# Substitutions in a minibinder against a Bacillales peptidylprolyl isomerase

The starting design was a 75-residue minibinder that paired its first and fourth strands with the backbone of a peptidylprolyl isomerase from Bacillales.

Target: MKRLFTLMLVAGILLAACNSSQLSISELESVPSKVQDVINSDSTLQMITSGEKNTYIVFHSTEEVSVELEVTENILNIKINTTNRGNTELKQYVYQLHGEDSEHDTINVLVNGENAPFDGGMTIL

Starting binder: SLLSRYLNPAEGVKVFLRLDYRYPKFYWFEGGSLKIKTFREPVTPENREEIRRRLRELIEEMRRRGIQVSEEFEQ

Modelled complex:
């Protein structure tokens, strides 16, 4: 098989974008046990995937947390905003990212407008 | 092992492949950003071995270009 033909097939497949469905994010009140078991409680930010369509963002903070999505071309920004209410208790926030098809090739997490690293990495179940 | 199922941002660029998905996916971290490439041809029982072969050829090309690739294929 010709290398050019193989690369062209992959590139063509990747460029043949499907219509994306509604992309949204929601906070979970009840965390699936398989997800809970792999949460790194020592990290601030972690991504967990469970199968093809279940993606979770885990964030730990003493502050009040809100989250919104911003999509620019093929970049998904998960925007976390925190508000200091004087709490000292570290809380675990778990969000689920929803969508039928991922048209974006990049996911950033912004905490109060600044890029935040995935110090808890990505766990793939 | 844990390394084949875990992607650590401090390790530079690694491509992580799952063939047990209907659409195989590549994951890596680049400059604090998570990068995702989705193989847009769905895997079916009829094309599974052909898709696996094509993905391995792509992985070998990436390795020839100096890209570290960790892979996990469903048996």
């Amino acid at each position: 098989m010709k290398r050019l033909f193989t690369l062209m097939l992959v590139a063509g497949i990747l460029l043949a974008a499907c219509n994306s469905s509604q992309l949204s994010i929601s906070e979970l009140e009840s965390v699936p046990s398989k997800v809970q078991d792999v949460i790194n409680s020592d990290s601030t930010l972690q991504m967990i995937t469970s199968g093809e369509k279940n993606t979770y963002i885990v964030f730990h903070s003493t502050e009040e947390v809100s989250v919104e999505l911003e999509v620019t071309e093929n970049i998904l920004n998960i925007k976390i905003n925190t508000t200091n209410r004087g709490n000292t208790e570290l809380k675990q926030y778990v969000y689920q990212l929803h969508g039928e098809d991922s048209e974006h090739d990049t996911i950033n997490v912004l905490v109060n407008g600044e890029n935040a690293p995935f110090d808890g990495g990505m766990t793939i179940l | 092992s844990l390394l084949s199922r875990y992607l650590n941002p401090a390790e530079g660029v690694k491509v992580f492949l799952r063939l047990d998905y209907r659409y195989p996916k590549f994951y890596w971290f680049e400059g604090g950003s998570l990068k995702i490439k989705t193989f847009r041809e769905p895997v079916t029982p009829e094309n599974r071995e052909e898709i696996r072969r094509r993905l391995r050829e792509l992985i070998e090309e990436m390795r020839r270009r100096g890209i570290q690739v960790s892979e996990e294929f469903e048996q």

On binder strand 1, Arg5 and Leu7 made backbone hydrogen bonds with target Ile124 and Met122. On strand 4, Leu34 and Ile36 did the same with target Ile107 and Asp105. Binder Phe16, Tyr27, Phe29 and Leu34 covered a hydrophobic surface that included target Met47, Ile107, Phe118, Met122 and Ile124, while the binder loop from Tyr21 to Tyr23 lay against target Glu52.

All structures and effects described here were computed, and none was measured experimentally. Each variant was made from, and compared with, the best design so far, called the working design. Substitutions always refer to the binder.

## 1. R22D/I36N/E57D

R22D/I36N/E57D reduced predicted binding. Binder Asn36 kept the backbone pairing with target Asp105 and added a hydrogen bond to target His104, but gave up the nonpolar contact with target Ile107. Binder Asp22 lost the backbone bond to target Glu52, and helix position 57 stayed outside the interface. Either loss could have contributed.

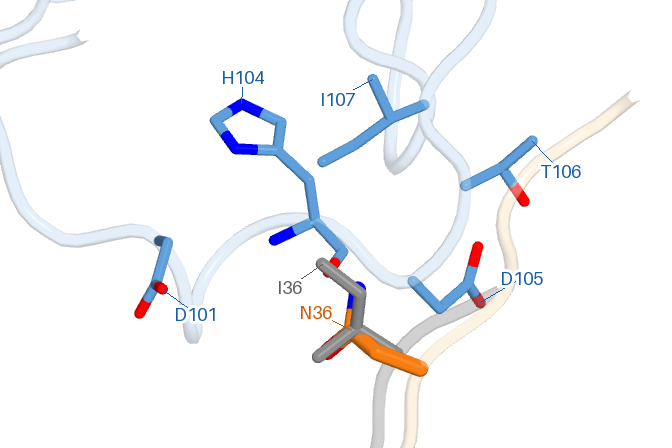
I36N is shown near target His104, Asp105 and Ile107, with the old side chain gray, the new one orange and target residues blue. Here and below, any dashes link polar atoms that lie close in one sampled model; the text goes by what most predictions agree on, which may be fewer bonds.

## 2. Y6F/K35N/L58I

Y6F/K35N/L58I was expected to hurt. Without its hydroxyl, binder Phe6 still rested against the target but could not hydrogen-bond to the backbone of target Gly120. The shorter Asn35 kept a hydrogen bond to target Thr106 while losing lysine's packing there. Helix position 58 made no lasting contact, and the binder shifted.

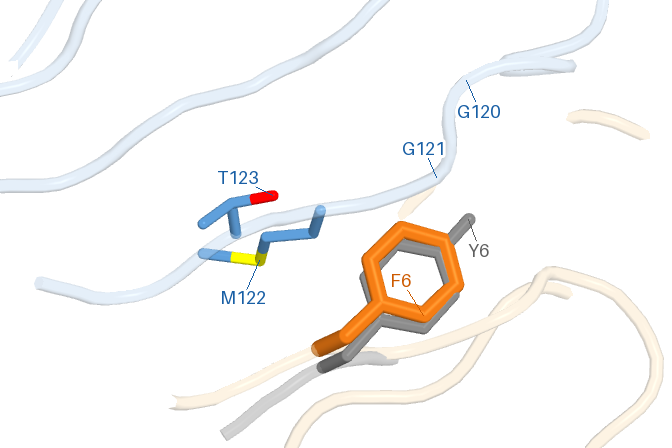
Y6F is shown beside target Gly120, Gly121 and Met122.

## 3. R22Q/L34R/R40L

Predicted binding fell with R22Q/L34R/R40L. Binder Arg34 retained leucine's contacts but put a charge among target Met47, Ile107 and Met122, probably a poor setting for it. Binder Gln22 preserved its backbone bond, whereas Leu40 lost the bond to target Ser102. The binder also moved, separating its Ile36 from target Ile107 and breaking its Arg18 bond to target Leu125.

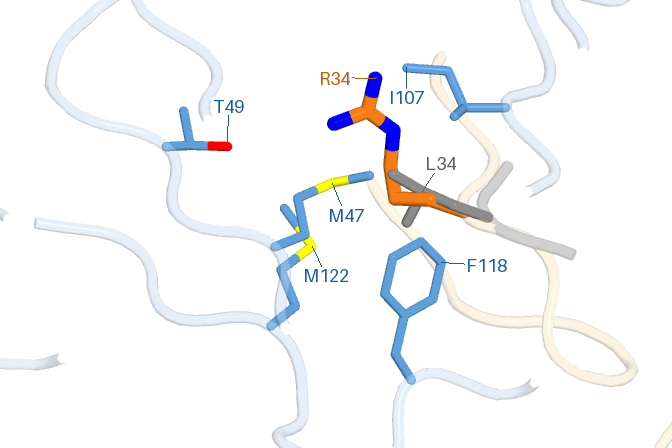
L34R is shown among target Met47, Ile107, Phe118 and Met122.

## 4. P9I/S33D/E61Q

P9I/S33D/E61Q was expected to hurt greatly. Binder Pro9 had rested on target Gly121, Ser33 had hydrogen-bonded to target Asn108, and Glu61 had no lasting target partner. The variant could not be placed reliably on the target, so its contacts offered no explanation.

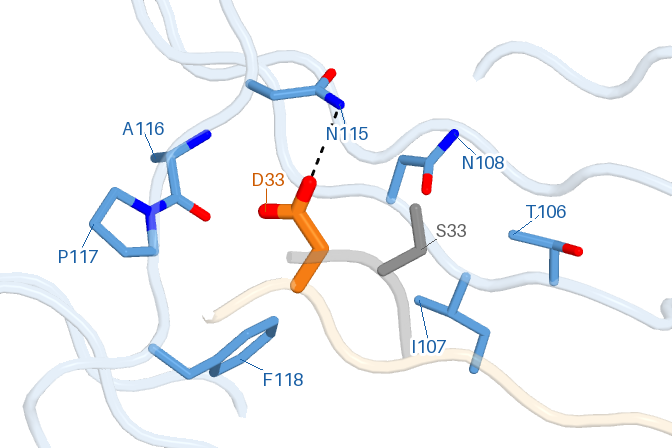
S33D is shown near target Thr106, Ile107 and Asn108.

## 5. F29W/I36E/R64N

F29W/I36E/R64N lowered predicted binding. Binder Glu36 gained a hydrogen bond to target His104, but left target Ile107 and approached target Asp101, where like charges probably repelled. In the shifted complex, the bulkier Trp29 touched target Phe118 and Gly121 but no longer Met122. Helix position 64 remained uninvolved.

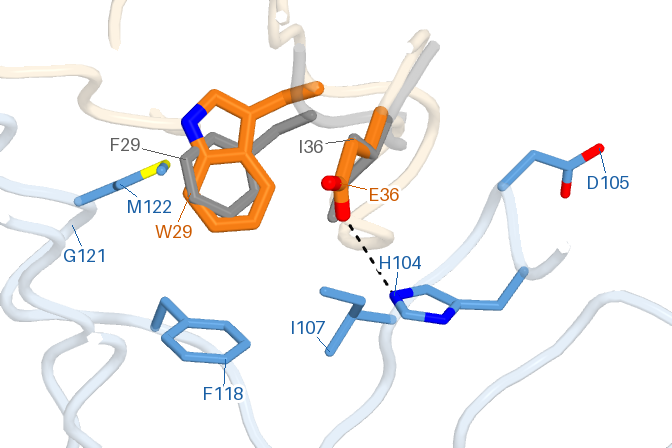
I36E and F29W are shown with target His104, Ile107, Phe118 and Met122.

## 6. L7E/I36V/T38V

With L7E/I36V/T38V, predicted binding was reduced. Binder Glu7 lost the backbone pairing with target Met122, and Val36, one carbon smaller than isoleucine, leaned on target Asp105 instead of Ile107. The binder shifted, and a new contact between its Val38 and target Ser102 apparently did not make up for these losses.

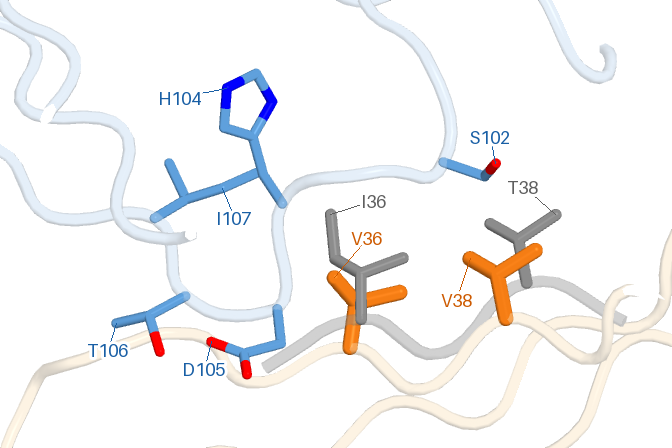
I36V and T38V are shown near target Ser102, Asp105 and Ile107.

## 7. F16L/R18F/I36Y

F16L/R18F/I36Y left predicted binding about unchanged and was not kept. Binder Tyr36 preserved both the strand pairing and the contact with target Ile107, while adding packing and a hydrogen bond at target His104. Binder Leu16 only grazed target Ile124, and Phe18 lost the bond to target Leu125, although binder Arg5 formed one there. Gains and losses may have cancelled.

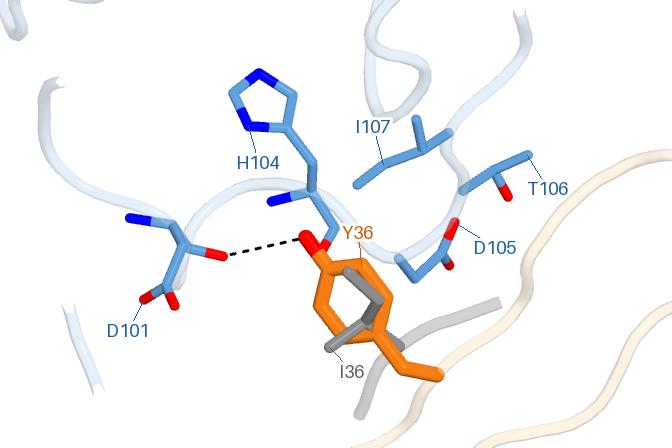
I36Y is shown beside target His104, Asp105 and Ile107.

## 8. Y21F/Y23E/L34G

Predicted binding dropped sharply with Y21F/Y23E/L34G, and no dependable bound arrangement emerged. Glycine removed the side chain that had sat against target Met47, Ile107 and Met122, and it generally favors strands poorly. That was a plausible cause, though both replaced binder tyrosines had also contacted target Glu52.

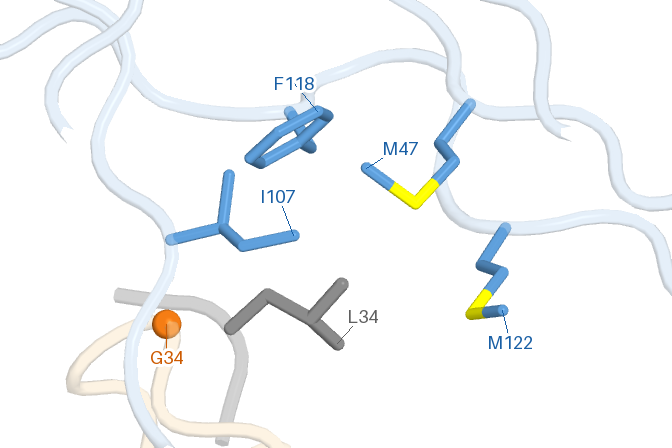
L34G, laid onto the working design's pose, is shown with target Met47, Ile107 and Met122.

## 9. R5E/L7V/E41G

R5E/L7V/E41G was expected to weaken binding. Binder Glu5 and Val7 lost the backbone bonds to target Ile124 and Met122, while position 41 stayed out of contact. As the binder shifted, its Arg22 traded the bond to target Glu52 for a salt bridge with target Glu100. The loosening of strand 1 seemed the likeliest cost.

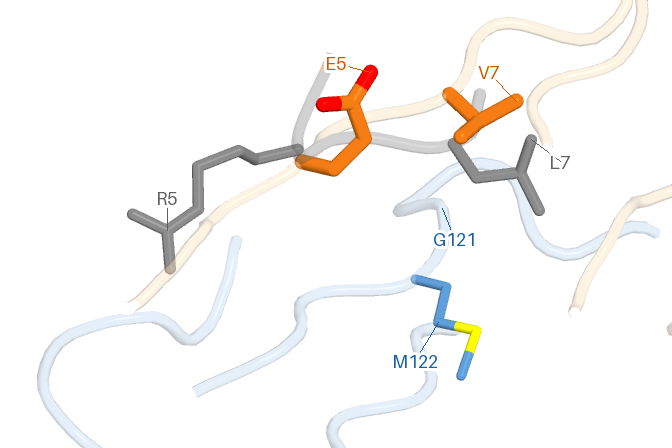
R5E and L7V are shown near target Gly121 and Met122, with the old binder laid onto the new pose.

## 10. L7F/K25R/L34S

L7F/K25R/L34S greatly reduced predicted binding, and the binder's placement became uncertain. Its Leu7 and Leu34 had both paired with the target backbone, whereas Lys25 had only brushed target Glu52. Small, polar serine probably covered the hydrophobic patch poorly, but its effect could not be separated from the others.

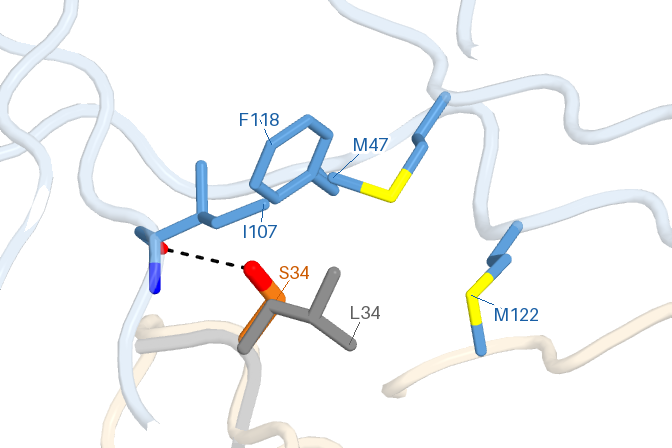
L34S is shown among target Met47, Ile107, Phe118 and Met122.

## 11. R18W/F29G/L34H

A large loss of predicted binding followed R18W/F29G/L34H. Binder Phe29 and Leu34 had jointly covered target Met122, and Arg18 had contacted target Ile124 and Leu125. Removing the phenyl ring while introducing a more polar histidine may have broken up that cover, though the modelled complex was too uncertain to tell.

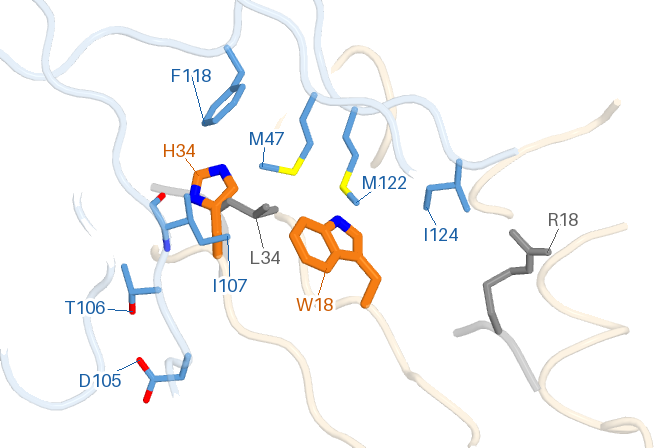
L34H and R18W, laid onto the working design's pose, are shown with target Met47, Ile107, Met122 and Ile124.

## 12. Y21R/S33V/F39L

Y21R/S33V/F39L was expected to hurt. Binder Arg21 exchanged tyrosine's packing on target Gly51 and Glu52 for a hydrogen bond to target Thr49 and a salt bridge with target Glu100. Binder Val33 had no hydroxyl for target Asn108, and position 39 remained unengaged. The binder moved and its Arg22 released target Glu52, so the new polar contacts came with losses elsewhere.

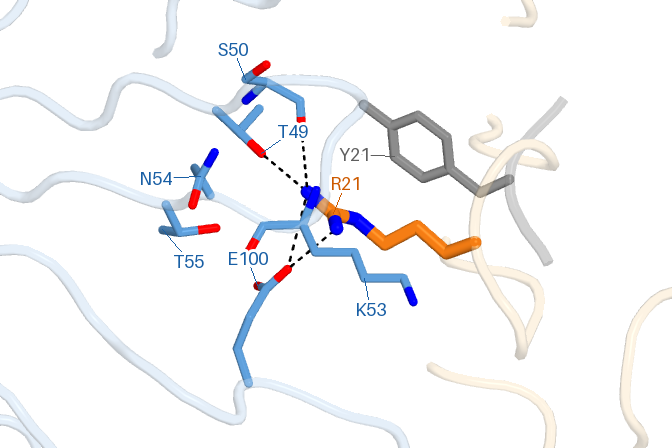
Y21R is shown near target Thr49 and Glu100, with the old binder laid onto the new pose.

## 13. G32W/S33T/K37W

Predicted binding declined with G32W/S33T/K37W. Binder Trp32 settled against target Pro117 and Phe118, Thr33 kept the bond to target Asn108, and Trp37 found no lasting partner. Target Ile124 lost contact with binder Tyr27 but gained binder Leu7. These contacts did not clearly explain the decline.

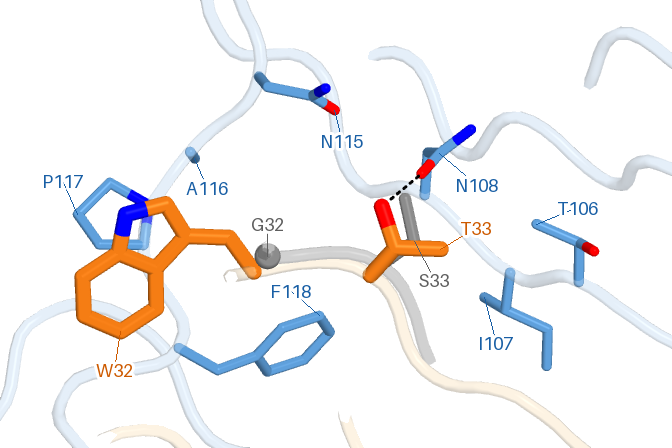
S33T and G32W are shown with target Asn108, Pro117 and Phe118.

## 14. F16A/K25R/G32T

F16A/K25R/G32T was expected to make little difference and was not carried forward. Binder Arg25 formed a salt bridge with target Glu52, and Thr32 lay against target Asn115, Ala116 and Pro117. Trimming binder Phe16 to alanine removed most of its contact with target Ile124, perhaps offsetting those additions.

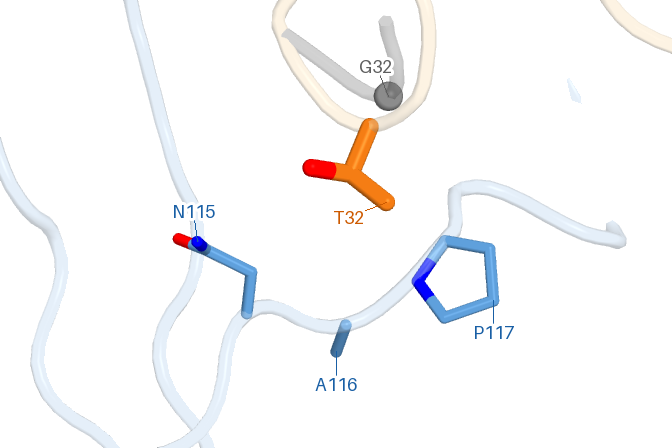
G32T is shown beside target Asn115, Ala116 and Pro117.

## 15. R18M/Y21S/F39W

R18M/Y21S/F39W reduced predicted binding. Binder Ser21 lost the contact that tyrosine had made with target Gly51 and Glu52. Binder Met18 reached target Gly51 but abandoned target Ile124 and Leu125, while Trp39 stayed outside the interface. Less coverage at either site could account for the result.

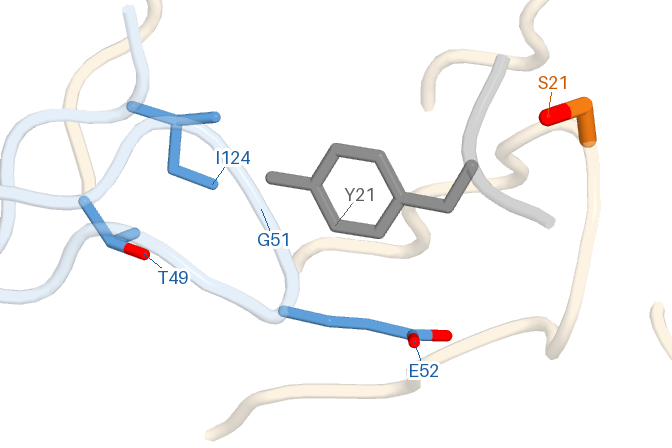
Y21S is shown near target Thr49, Gly51 and Glu52.

## 16. Y6S/K25R/R40H

Y6S/K25R/R40H improved predicted binding and became the working design. The binder shifted, with its Arg25 forming a salt bridge to target Glu100 and a hydrogen bond to the backbone of target Asp101. Binder Arg18 switched its hydrogen bonding from target Leu125 to Thr49 and Gly51. Meanwhile, binder Ser6 kept only light contact, and His40 lost the bond to target Ser102.

Arginine's reach and charge suited this acidic target loop, but K25R had also appeared in variants 10 and 14 without a predicted gain. One reading is that the accompanying substitutions let the binder settle where its arginines were more useful.

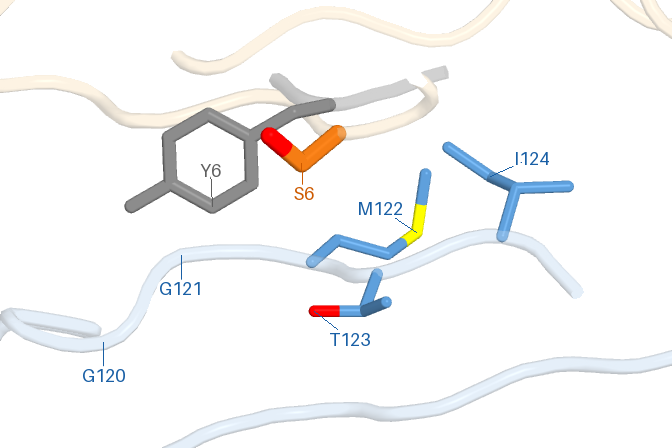
Y6S is shown beside target Gly120, Met122, Thr123 and Ile124.

## 17. D20S/L34I/Q75W

D20S/L34I/Q75W was expected to hurt severely. Binder Ile34 kept its backbone bond, but its differently branched side chain contacted target Phe118 instead of Ile107. Binder Trp75 lost glutamine's bond to target Leu125, and Ser20 lost a faint contact with target Gly51 and Glu52. Nearby, binder Arg18 released target Thr49 and Gly51, so several losses may have added up.

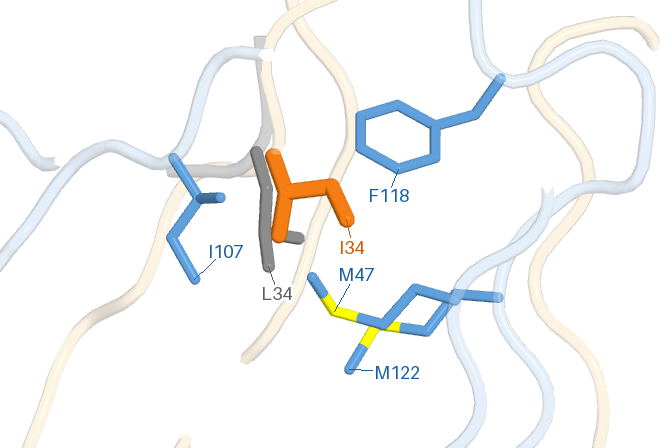
L34I is shown among target Met47, Ile107, Phe118 and Met122.

## 18. S4R/V15I/F16A

S4R/V15I/F16A was expected to help and was carried forward. Where binder Ser4 had made no lasting contact, the longer arginine lay against target Val38 and Thr123. Binder Ala16 largely withdrew from target Ile124, but binder Arg18 and Phe73 now packed there, possibly using the vacated space. Binder Ile15 stayed out of contact. No substitution could be credited alone.

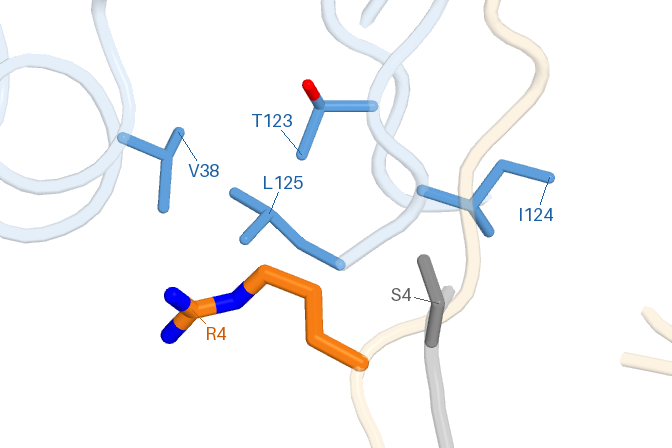
S4R is shown near target Val38 and Thr123, with the old binder laid onto the new pose.

## The final design and what the target favors

The best design carried S4R/Y6S/V15I/F16A/K25R/R40H, from variants 16 and 18. Its predicted binding was far better than the starting design's, and its interface was modelled with confidence.

Final binder: SLLRRSLNPAEGVKIALRLDYRYPRFYWFEGGSLKIKTFHEPVTPENREEIRRRLRELIEEMRRRGIQVSEEFEQ

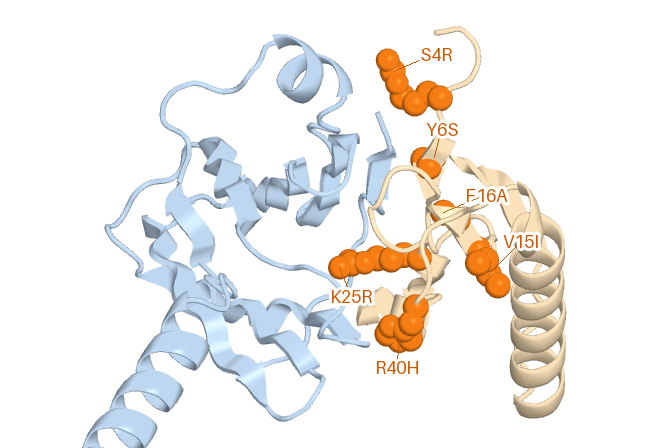
The final complex is shown with the target pale blue, the binder pale orange and side chains that differ from the start as orange spheres.

The predictions favored keeping both paired strands, with binder Arg5 and Leu7 opposite target Ile124 and Met122, and binder Leu34 and Ile36 opposite target Ile107 and Asp105. Between them, the preferred cover was hydrophobic, with binder Tyr27, Phe29 and Leu34 around target Met122. Every variant replacing Leu34 lost predicted binding, usually heavily, although each carried other substitutions. Binder position 36 appeared to need enough nonpolar bulk to reach target Ile107, as isoleucine and tyrosine did.

Around that core, the predictions favored binder Tyr21 against target Gly51 and Glu52, Ser33 bonded to target Asn108, and arginines at binder positions 4, 18 and 25 reaching target Thr123, Thr49 and Glu100, respectively. Rings at binder positions 6 and 16 were dispensable in the combinations kept. The predictions argued against loosening strand 1, placing small or polar side chains on the hydrophobic patch at target Ile107, and pointing an acid toward target Asp101.